Binding a nanobody to dihydrodipicolinate reductase from Rhodobacterales

This site on dihydrodipicolinate reductase presents aromatic and aliphatic side chains on beta strands, with acidic residues among and around them. A binder has to cover the nonpolar surface without stranding those charges away from water. All structures and binding effects here are computed predictions, not laboratory measurements.

Target sequence: MRLSLGLSVLLVTAVPAMAEGWLSPEAFLARVAGKATIVTDAFGDRFGTEHFLPDRRVIWQYTADKSCLFGTWTPQRGAVCYSYDGGLENCLRYRPDGSGLTGVEWNSGVEGETYSLKIIDAPPPNCPGS

Starting nanobody: QVQLQESGGGLVQAGGSLRLSCAASGTIRSLYFIGWYRQAPGKERELVAGIYLRIFREYADSVKSRFTISRDNAKNTVYLQMNSLKPEDTAVYYCAASLRRDDTDTYWGQGTQVTVSS

Modelled complex:
């Protein structure tokens, strides 16, 4: 009798490809927690950075004048919704884009402008008047 | 100079929806502010919704969750989607823009009437 060593067919279980779609707010946070994002619009203009701090705190800094907005974010129906001092707000959904992210405005189910985000390691900014 | 042209106003029953549009004669993506104000008879003009510094939105408390501001920078157009309209939303709606954060010059459209009947 031949001892048949069973050839283990390693079925590479394809991890179900998550549809190339939106990151959950939690998956987004996992990528940016303790880091910053350089934000560029669809026309190639860099105009600010978002710094992600503990307890869902954020600091936005404008590129042109270095002024800051302080705020928080919350998850809302799969979007990341920012709320800053002075009542300023925006909601975005994010998807992977190379080593960075694409962000798309998503306010009350309405898709808006698209942004490119580069994730960087940077300390929180020095903000005027803080 | 920025010229602003509103459209989309009209008469609607309470609970209905309208979408206002504001077409600008020039590029809007670099404006400090572009948005919507309203003025009801006998009342002061008030902010309804605005986009600040290309990305950030502000809404009056009375319209939060019902109204959504958006824009199309390629078309130089800003929109106000108004849902769940109430008689209290009856006003002339104005598109407005400012070039800089400390700019005292505000450019205004002609206004469009929104009337919400019960």
């Amino acid at each position: 009798m031949r001892l048949s060593l069973g050839l283990s067919v390693l079925l590479v279980t394809a991890v179900p490809a998550m549809a190339e779609g939106w990151l959950s707010p939690e998956a987004f946070l996992a990528r940016v927690a303790g880091k910053a994002t350089i934000v560029t619009d669809a026309f190639g203009d860099r105009f600010g950075t978002e710094h992600f701090l503990p307890d869902r705190r954020v600091i936005w800094q404008y590129t042109a004048d270095k002024s800051c907005l302080f705020g928080t974010w919350t998850p809302q129906r799969g979007a990341v919704c920012y709320s800053y001092d002075g009542g300023l707000e925006n909601c975005l959904r994010y998807r992977p884009d190379g080593s960075g992210l694409t962000g798309v405005e998503w306010n009350s189910g309405v898709e808006g402008e698209t942004y490119s985000l580069k994730i960087i390691d940077a300390p929180p900014p020095n903000c005027p008047g803080s | 100079q920025v010229q602003l042209q509103e459209s989309g106003g009209g008469l609607v029953q309470a609970g209905g929806s309208l979408r206002l549009s504001c077409a600008a004669s020039g590029t809007i993506r670099s404006l400090y502010f572009i948005g919507w104000y309203r003025q009801a008879p006998g009342k002061e003009r008030e902010l309804v919704a605005g986009i600040y510094l290309r990305i950030f939105r502000e809404y009056a408390d009375s319209v939060k969750s019902r109204f959504t501001i958006s824009r199309d920078n390629a078309k130089n157009t800003v929109y106000l989607q108004m849902n769940s309209l109430k008689p209290e939303d009856t006003a002339v709606y104005y598109c407005a823009a400012s070039l800089r954060r400390d700019d005292t010059d505000t450019y205004w459209g002609q206004g469009t009437q929104v009337t919400v009947s019960s």

Numbering is sequential along each chain, not by an antibody scheme. Replacements are always in the binder, and the residues they touch belong to the target. Each variant is built on and compared with the reference, the best design so far.

The first variant is Arg54Trp + Ile55Phe + Arg57Ser, all in CDR2. Arg54 pairs with the target's Asp41 and Asp45, Ile55 rests on Phe47 and Tyr115, and Arg57 pairs with Glu105. The modelled interface is plausibly less stable, and the binder cannot be placed reliably. Lost charge pairs and added bulk could both contribute.

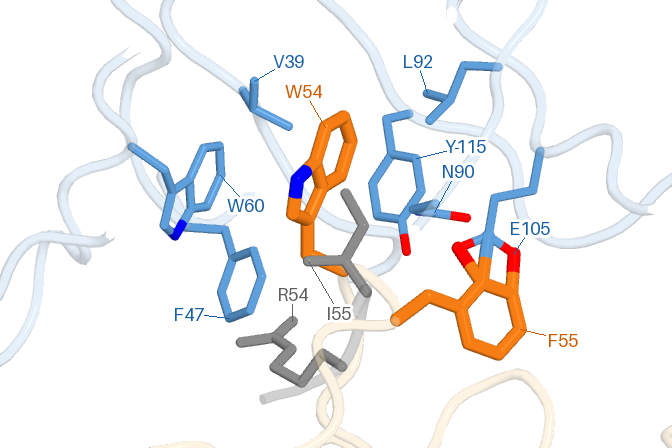
Arg54Trp and Ile55Phe near the target's Phe47, Trp60 and Tyr115, with old side chains gray, new ones orange and target residues blue. Only one of the repeated predictions is pictured each time, with dashes for its possible hydrogen bonds; the discussion ignores those that don't recur across predictions.

Glu58Lys reverses a CDR2 charge that only grazes the target's Gly86, Gly87 and Leu88. Predicted affinity goes up sharply, and this variant becomes the reference. Lys58 hydrogen-bonds to the Gly86 backbone, something a carboxylate cannot do with a carbonyl. Positive charge probably also suits this acidic surface.

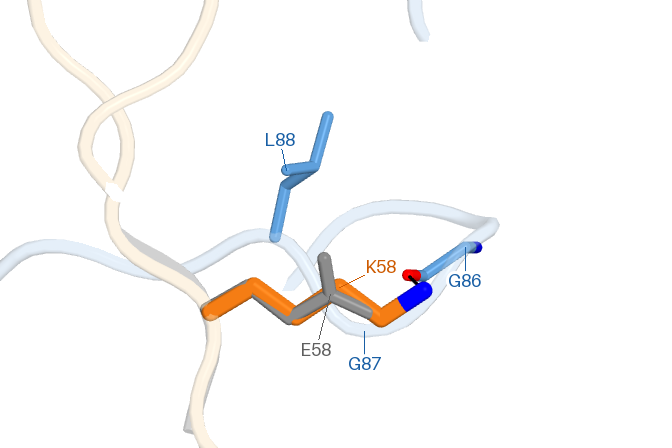
Glu58Lys beside the target's Gly86, Gly87 and Leu88.

Leu53Lys replaces a CDR2 residue that lies against the target's Tyr62 and bonds to it through the backbone. Computed binding is tighter, and Lys53 is carried forward. It keeps both interactions and adds a salt bridge to Asp65 and a hydrogen bond to Ser67. Its hydrocarbon stem apparently does leucine's job while its amine reaches polar partners.

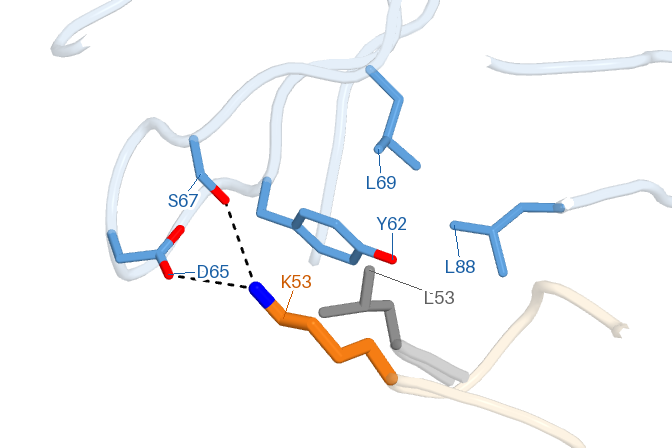
Leu53Lys with the target's Tyr62, Asp65 and Ser67.

Arg29Glu + Phe56Tyr + Tyr59His spans two loops. Arg29, in CDR1, pairs with the target's Asp41 and Asp45; in CDR2, Phe56 sits among Trp60, Tyr62, Leu69, Tyr84 and Leu88, and Tyr59 touches Glu89. Predicted engagement is greatly reduced, with no dependable binding geometry. Glutamate facing aspartates is one suspect and a buried hydroxyl another.

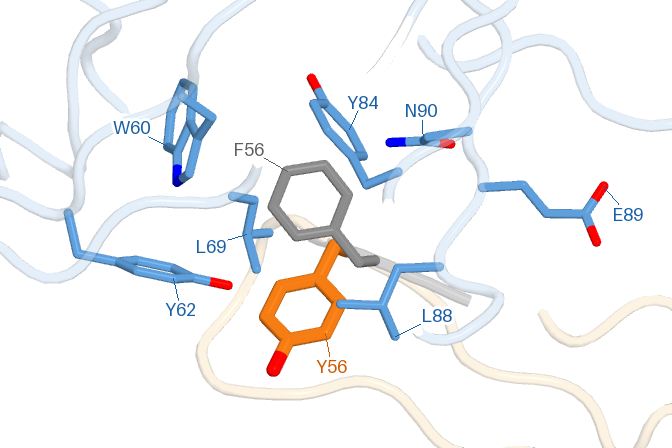
Phe56Tyr among the target's Trp60, Tyr62, Leu69, Tyr84 and Leu88.

Arg57Thr shortens a side chain that pairs with the target's Glu105 and hydrogen-bonds to Asn90, while its backbone bonds to that of Glu89. The modelled interface is plausibly much less stable. Thr57 stays bonded to Glu89 but loses the other partners, and although the binder's Arg71 picks up Glu105, its Arg54 releases Asp45. In this pose, threonine seems too short.

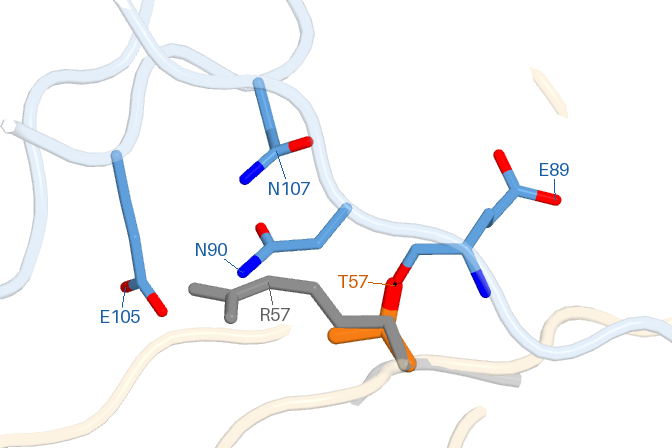
Arg57Thr near the target's Glu89, Asn90 and Glu105.

Tyr52Met + Lys53Tyr + Arg54Trp alters consecutive CDR2 residues: Tyr52 leans on the target's Leu88, Lys53 pairs with Asp65, and Arg54 with Asp41 and Asp45. Predicted affinity goes down steeply. Met52 and Tyr53 both touch Leu88, and Trp54 meets Phe47 and Tyr62. These nonpolar contacts probably fail to repay the lost salt bridges, though the replacements cannot be judged separately.

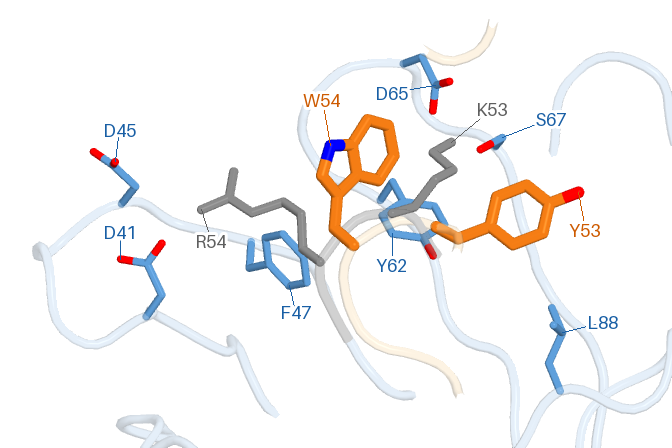
Lys53Tyr and Arg54Trp near the target's Asp41, Asp45, Phe47, Tyr62 and Asp65.

Arg29Lys changes the cation that pairs with the target's Asp41 and Asp45 and lies against Phe43. Computed binding is much weaker. Lys29 keeps all these partners, while the binder's Arg54 loses Asp45. The contacts hardly explain so large a drop, though arginine's flat guanidinium may organize this acidic patch better than an amine.

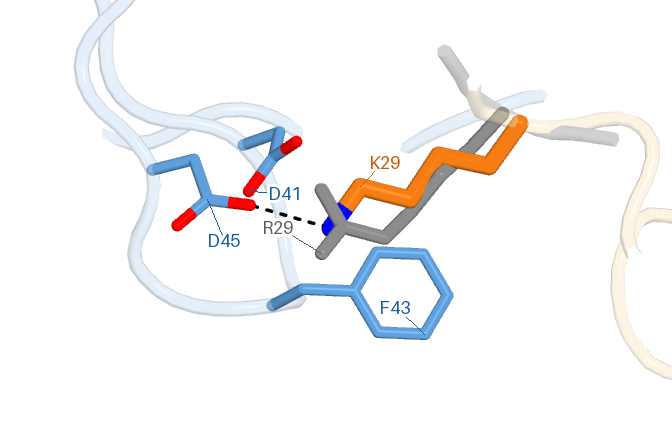
Arg29Lys with the target's Asp41, Phe43 and Asp45.

Arg29Ser puts a small, neutral residue at the same spot by the target's Asp41, Phe43 and Asp45. The predicted effect on engagement is a large reduction. Ser29 holds no lasting contact, and the binder's Arg54 again loses Asp45, suggesting that the arginines support each other in this pose.

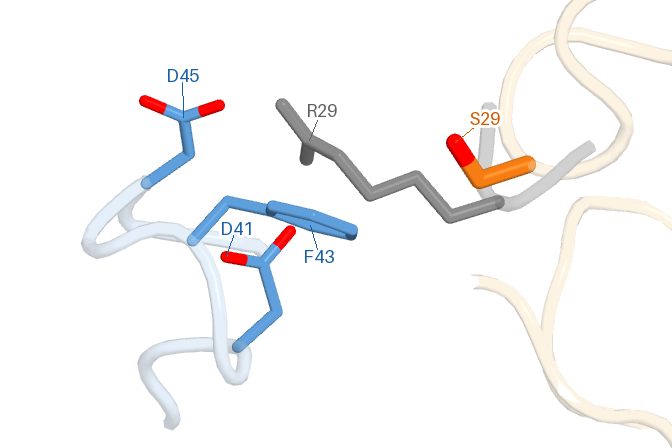
Arg29Ser beside the target's Asp41, Phe43 and Asp45.

Lys53Ser + Arg54Lys + Phe56Met changes the residues paired with the target's Asp65, Asp41 and Asp45, along with the ring in the hydrophobic cluster around Trp60. The modelled interface is plausibly less stable. Ser53 retains only Tyr62 and Lys54 only Phe47, while Met56 keeps most of the cluster. The missing salt bridges are a likely cause.

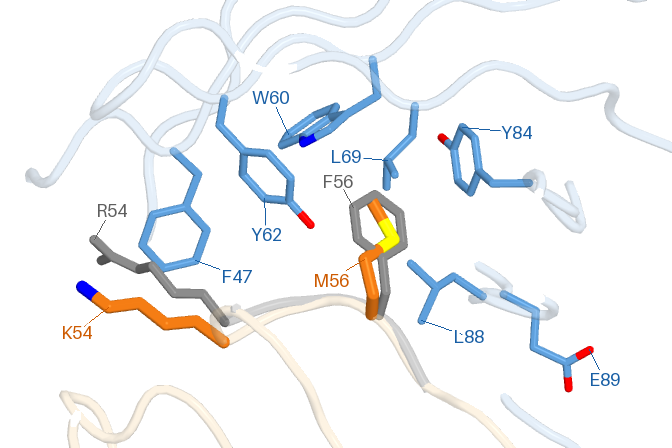
Phe56Met and Arg54Lys near the target's Phe47, Trp60, Leu69 and Tyr84.

Tyr52Asp + Ile55Val + Phe56Leu shrinks the residues covering, respectively, the target's Leu88; Phe47, Trp60 and Tyr115; and the cluster including Leu69 and Tyr84. Predicted affinity goes down sharply, and no reliable complex emerges. Reduced nonpolar coverage or the added acid could be responsible.

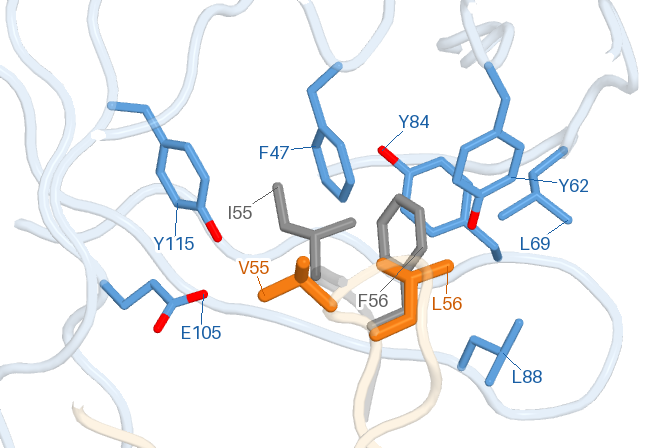
Phe56Leu and Ile55Val near the target's Phe47, Leu69, Tyr84 and Tyr115.

Tyr52Ser removes a ring whose only steady partner is the target's Leu88. Computed binding is far weaker, with the binder's placement uncertain. That contact alone seems too modest to account for this, so the ring may also brace CDR2.

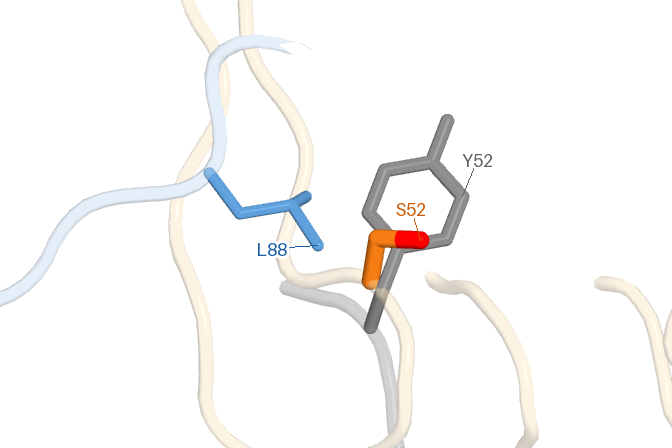
Tyr52Ser beside the target's Leu88.

Arg57Tyr puts a neutral aromatic in place of the arginine touching the target's Glu89, Asn90 and Glu105. Predicted engagement is comparable, and the reference stays. Tyr57 keeps the backbone bond to Glu89, lies along Asn90 and hydrogen-bonds to Glu105, which also gains the binder's Arg71. Reach and a hydrogen-bond donor may matter more here than charge.

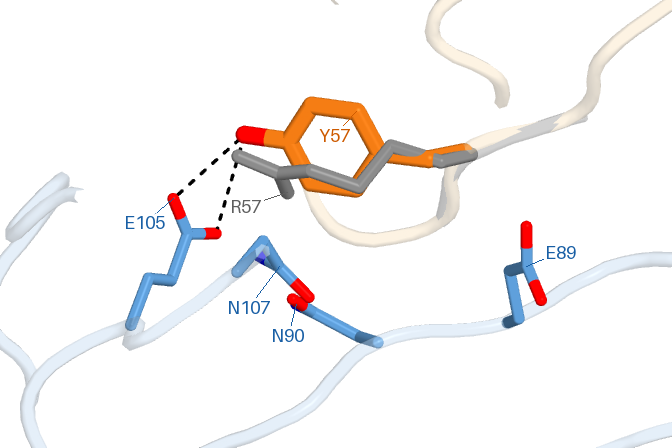
Arg57Tyr with the target's Glu89, Asn90 and Glu105.

Leu31Phe + Ile55Val + Arg57Thr enlarges a CDR1 residue with no steady partner and trims those touching the target's Phe47, Trp60 and Tyr115, and Asn90 and Glu105. The modelled interface is plausibly far less stable, and its geometry is unresolved. Arg57Thr was costly alone and may suffice to explain this.

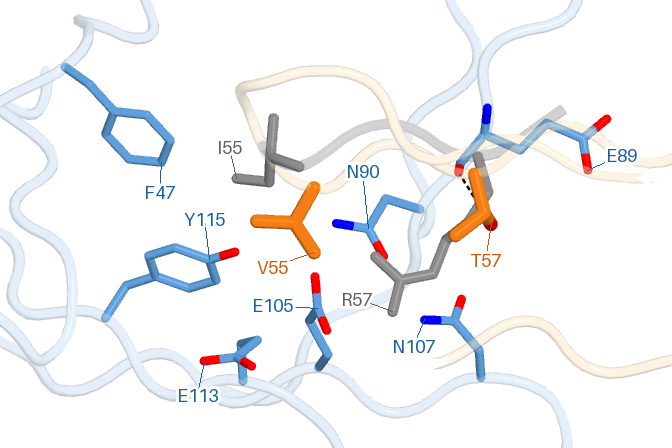
Ile55Val and Arg57Thr near the target's Phe47, Asn90, Glu105 and Tyr115.

Phe56Leu, now alone, replaces the ring among the target's Trp60, Tyr62, Leu69, Tyr84 and Leu88. Predicted affinity stays about the same, and the reference keeps Phe56. Leucine gives up Trp60 and Tyr62 but holds the rest, so the cluster appears not to need an aromatic partner. This points to Tyr52Asp or Ile55Val in the earlier combination.

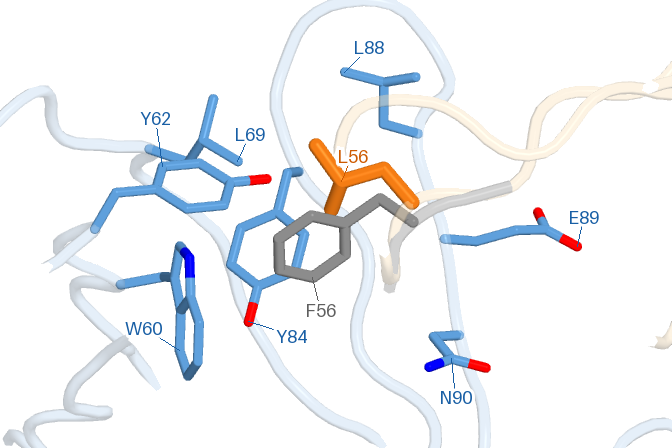
Phe56Leu among the target's Trp60, Tyr62, Leu69, Tyr84 and Leu88.

Lys53Ser, also alone, shortens the residue touching the target's Tyr62, Asp65 and Ser67. Computed binding is weaker. Serine still touches and hydrogen-bonds to Tyr62 but loses the others. As with the original leucine, the likely shortcoming is the lack of a long, cationic side chain.

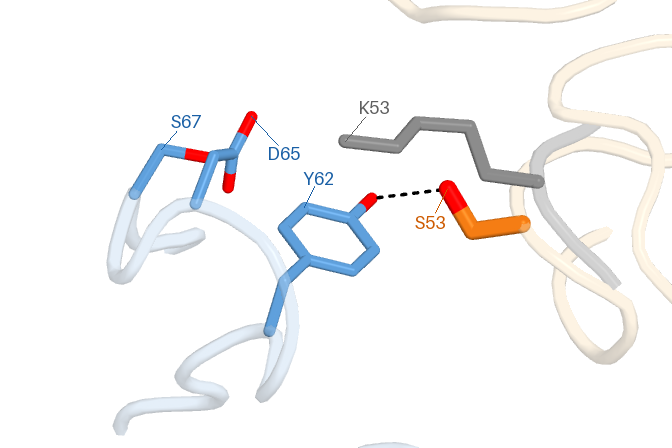
Lys53Ser with the target's Tyr62, Asp65 and Ser67.

Ile55Leu + Phe56Gly + Arg57Thr rewrites the stretch in which Ile55 covers the target's Phe47, Trp60 and Tyr115, Phe56 fills the hydrophobic cluster, and Arg57 reaches Glu105. Predicted engagement improves, and this variant becomes the reference. The pose shifts: Leu55 takes over Trp60, Tyr62, Leu69 and Tyr84, Gly56 makes only glancing contact, and Thr57 keeps the backbone bond to Glu89. The binder's Arg29 leaves the aspartates for Glu113, and its Tyr32 meets Phe47. Glycine's flexibility may permit this rearrangement and make threonine tolerable, but the gain belongs to the combination.

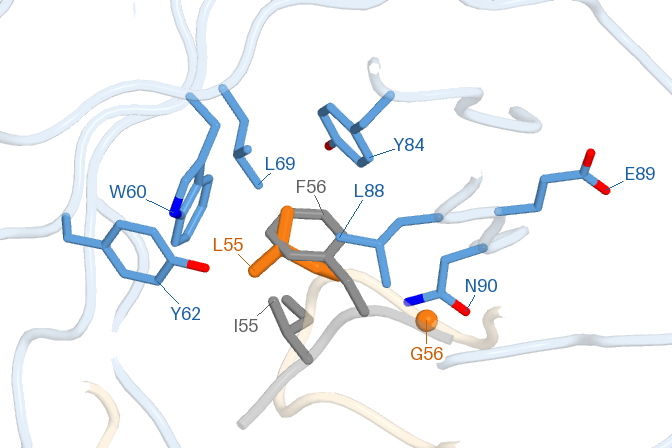
Ile55Leu and Phe56Gly near the target's Trp60, Tyr62, Leu69 and Tyr84.

Arg29Leu + Tyr32Phe + Tyr52Phe strips polar groups from the binder. Arg29 now pairs with the target's Glu113, Tyr32 touches Phe47 and hydrogen-bonds to Tyr62, and Tyr52 rests on Leu88. The modelled interface is plausibly much less stable, with no trustworthy placement. Losing the charge or either hydroxyl could be the cause.

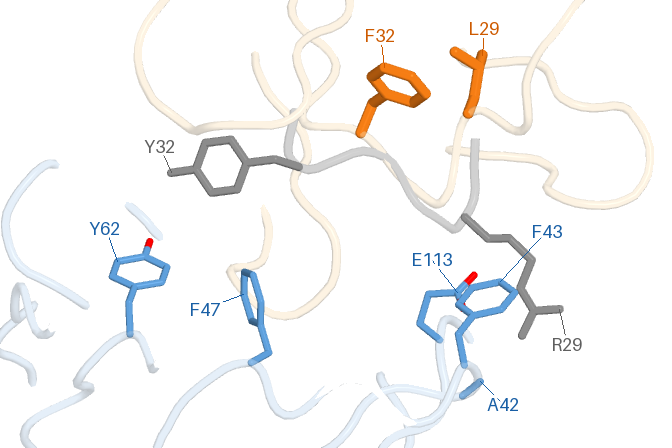
Arg29Leu and Tyr32Phe, laid onto the earlier design's pose, near the target's Phe47, Tyr62 and Glu113.

Leu55Ser puts a small polar residue where leucine meets the target's Trp60, Tyr62, Leu69 and Tyr84. Predicted affinity goes down steeply. Ser55 offers only a hydrogen bond to Tyr62, and the binder's Arg29 and Asn73 lose their bonds to Glu113. With glycine at 56, presumably nothing is left to fill the cluster.

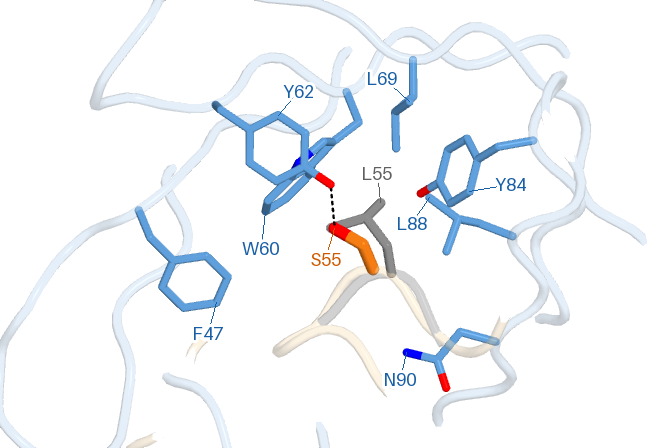
Leu55Ser among the target's Trp60, Tyr62, Leu69 and Tyr84.

The best design overall carries Leu53Lys + Ile55Leu + Phe56Gly + Arg57Thr + Glu58Lys. It is predicted to bind far better than the start, with a confidently modelled interface.

Final nanobody: QVQLQESGGGLVQAGGSLRLSCAASGTIRSLYFIGWYRQAPGKERELVAGIYKRLGTKYADSVKSRFTISRDNAKNTVYLQMNSLKPEDTAVYYCAASLRRDDTDTYWGQGTQVTVSS

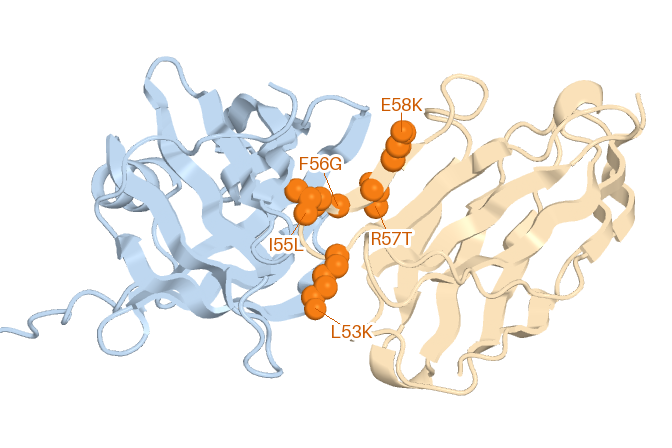
The final complex, with the target pale blue, the binder pale orange and side chains that differ from the start as orange spheres.

The predictions favor a hydrophobic side chain in the cluster formed by the target's Trp60, Tyr62, Leu69 and Tyr84: phenylalanine or leucine at binder position 56 in the original pose, or Leu55 beside Gly56 in the shifted one. They also favor Tyr52 against the target's Leu88 and Lys58 at the Gly86 backbone. Position 57 bonds to the Glu89 backbone in both poses, but needs a long side chain such as arginine or tyrosine in the original one.

Around this core, the predictions favor cations. In the final model the binder's Arg29 and Arg71 pair with the target's Glu113, Lys53 with Asp41, and Arg101 of CDR3 with Asp65. The binder's Arg54 pairs with Glu50 while lying among Val39, Phe47, Trp60, Leu92 and Tyr115, although it was never replaced alone. The changes to avoid are serine at binder positions 29, 52, 53 or 55, lysine for Arg29 in the original pose, glutamate at 58, and Arg57Thr without the accompanying replacements at 55 and 56.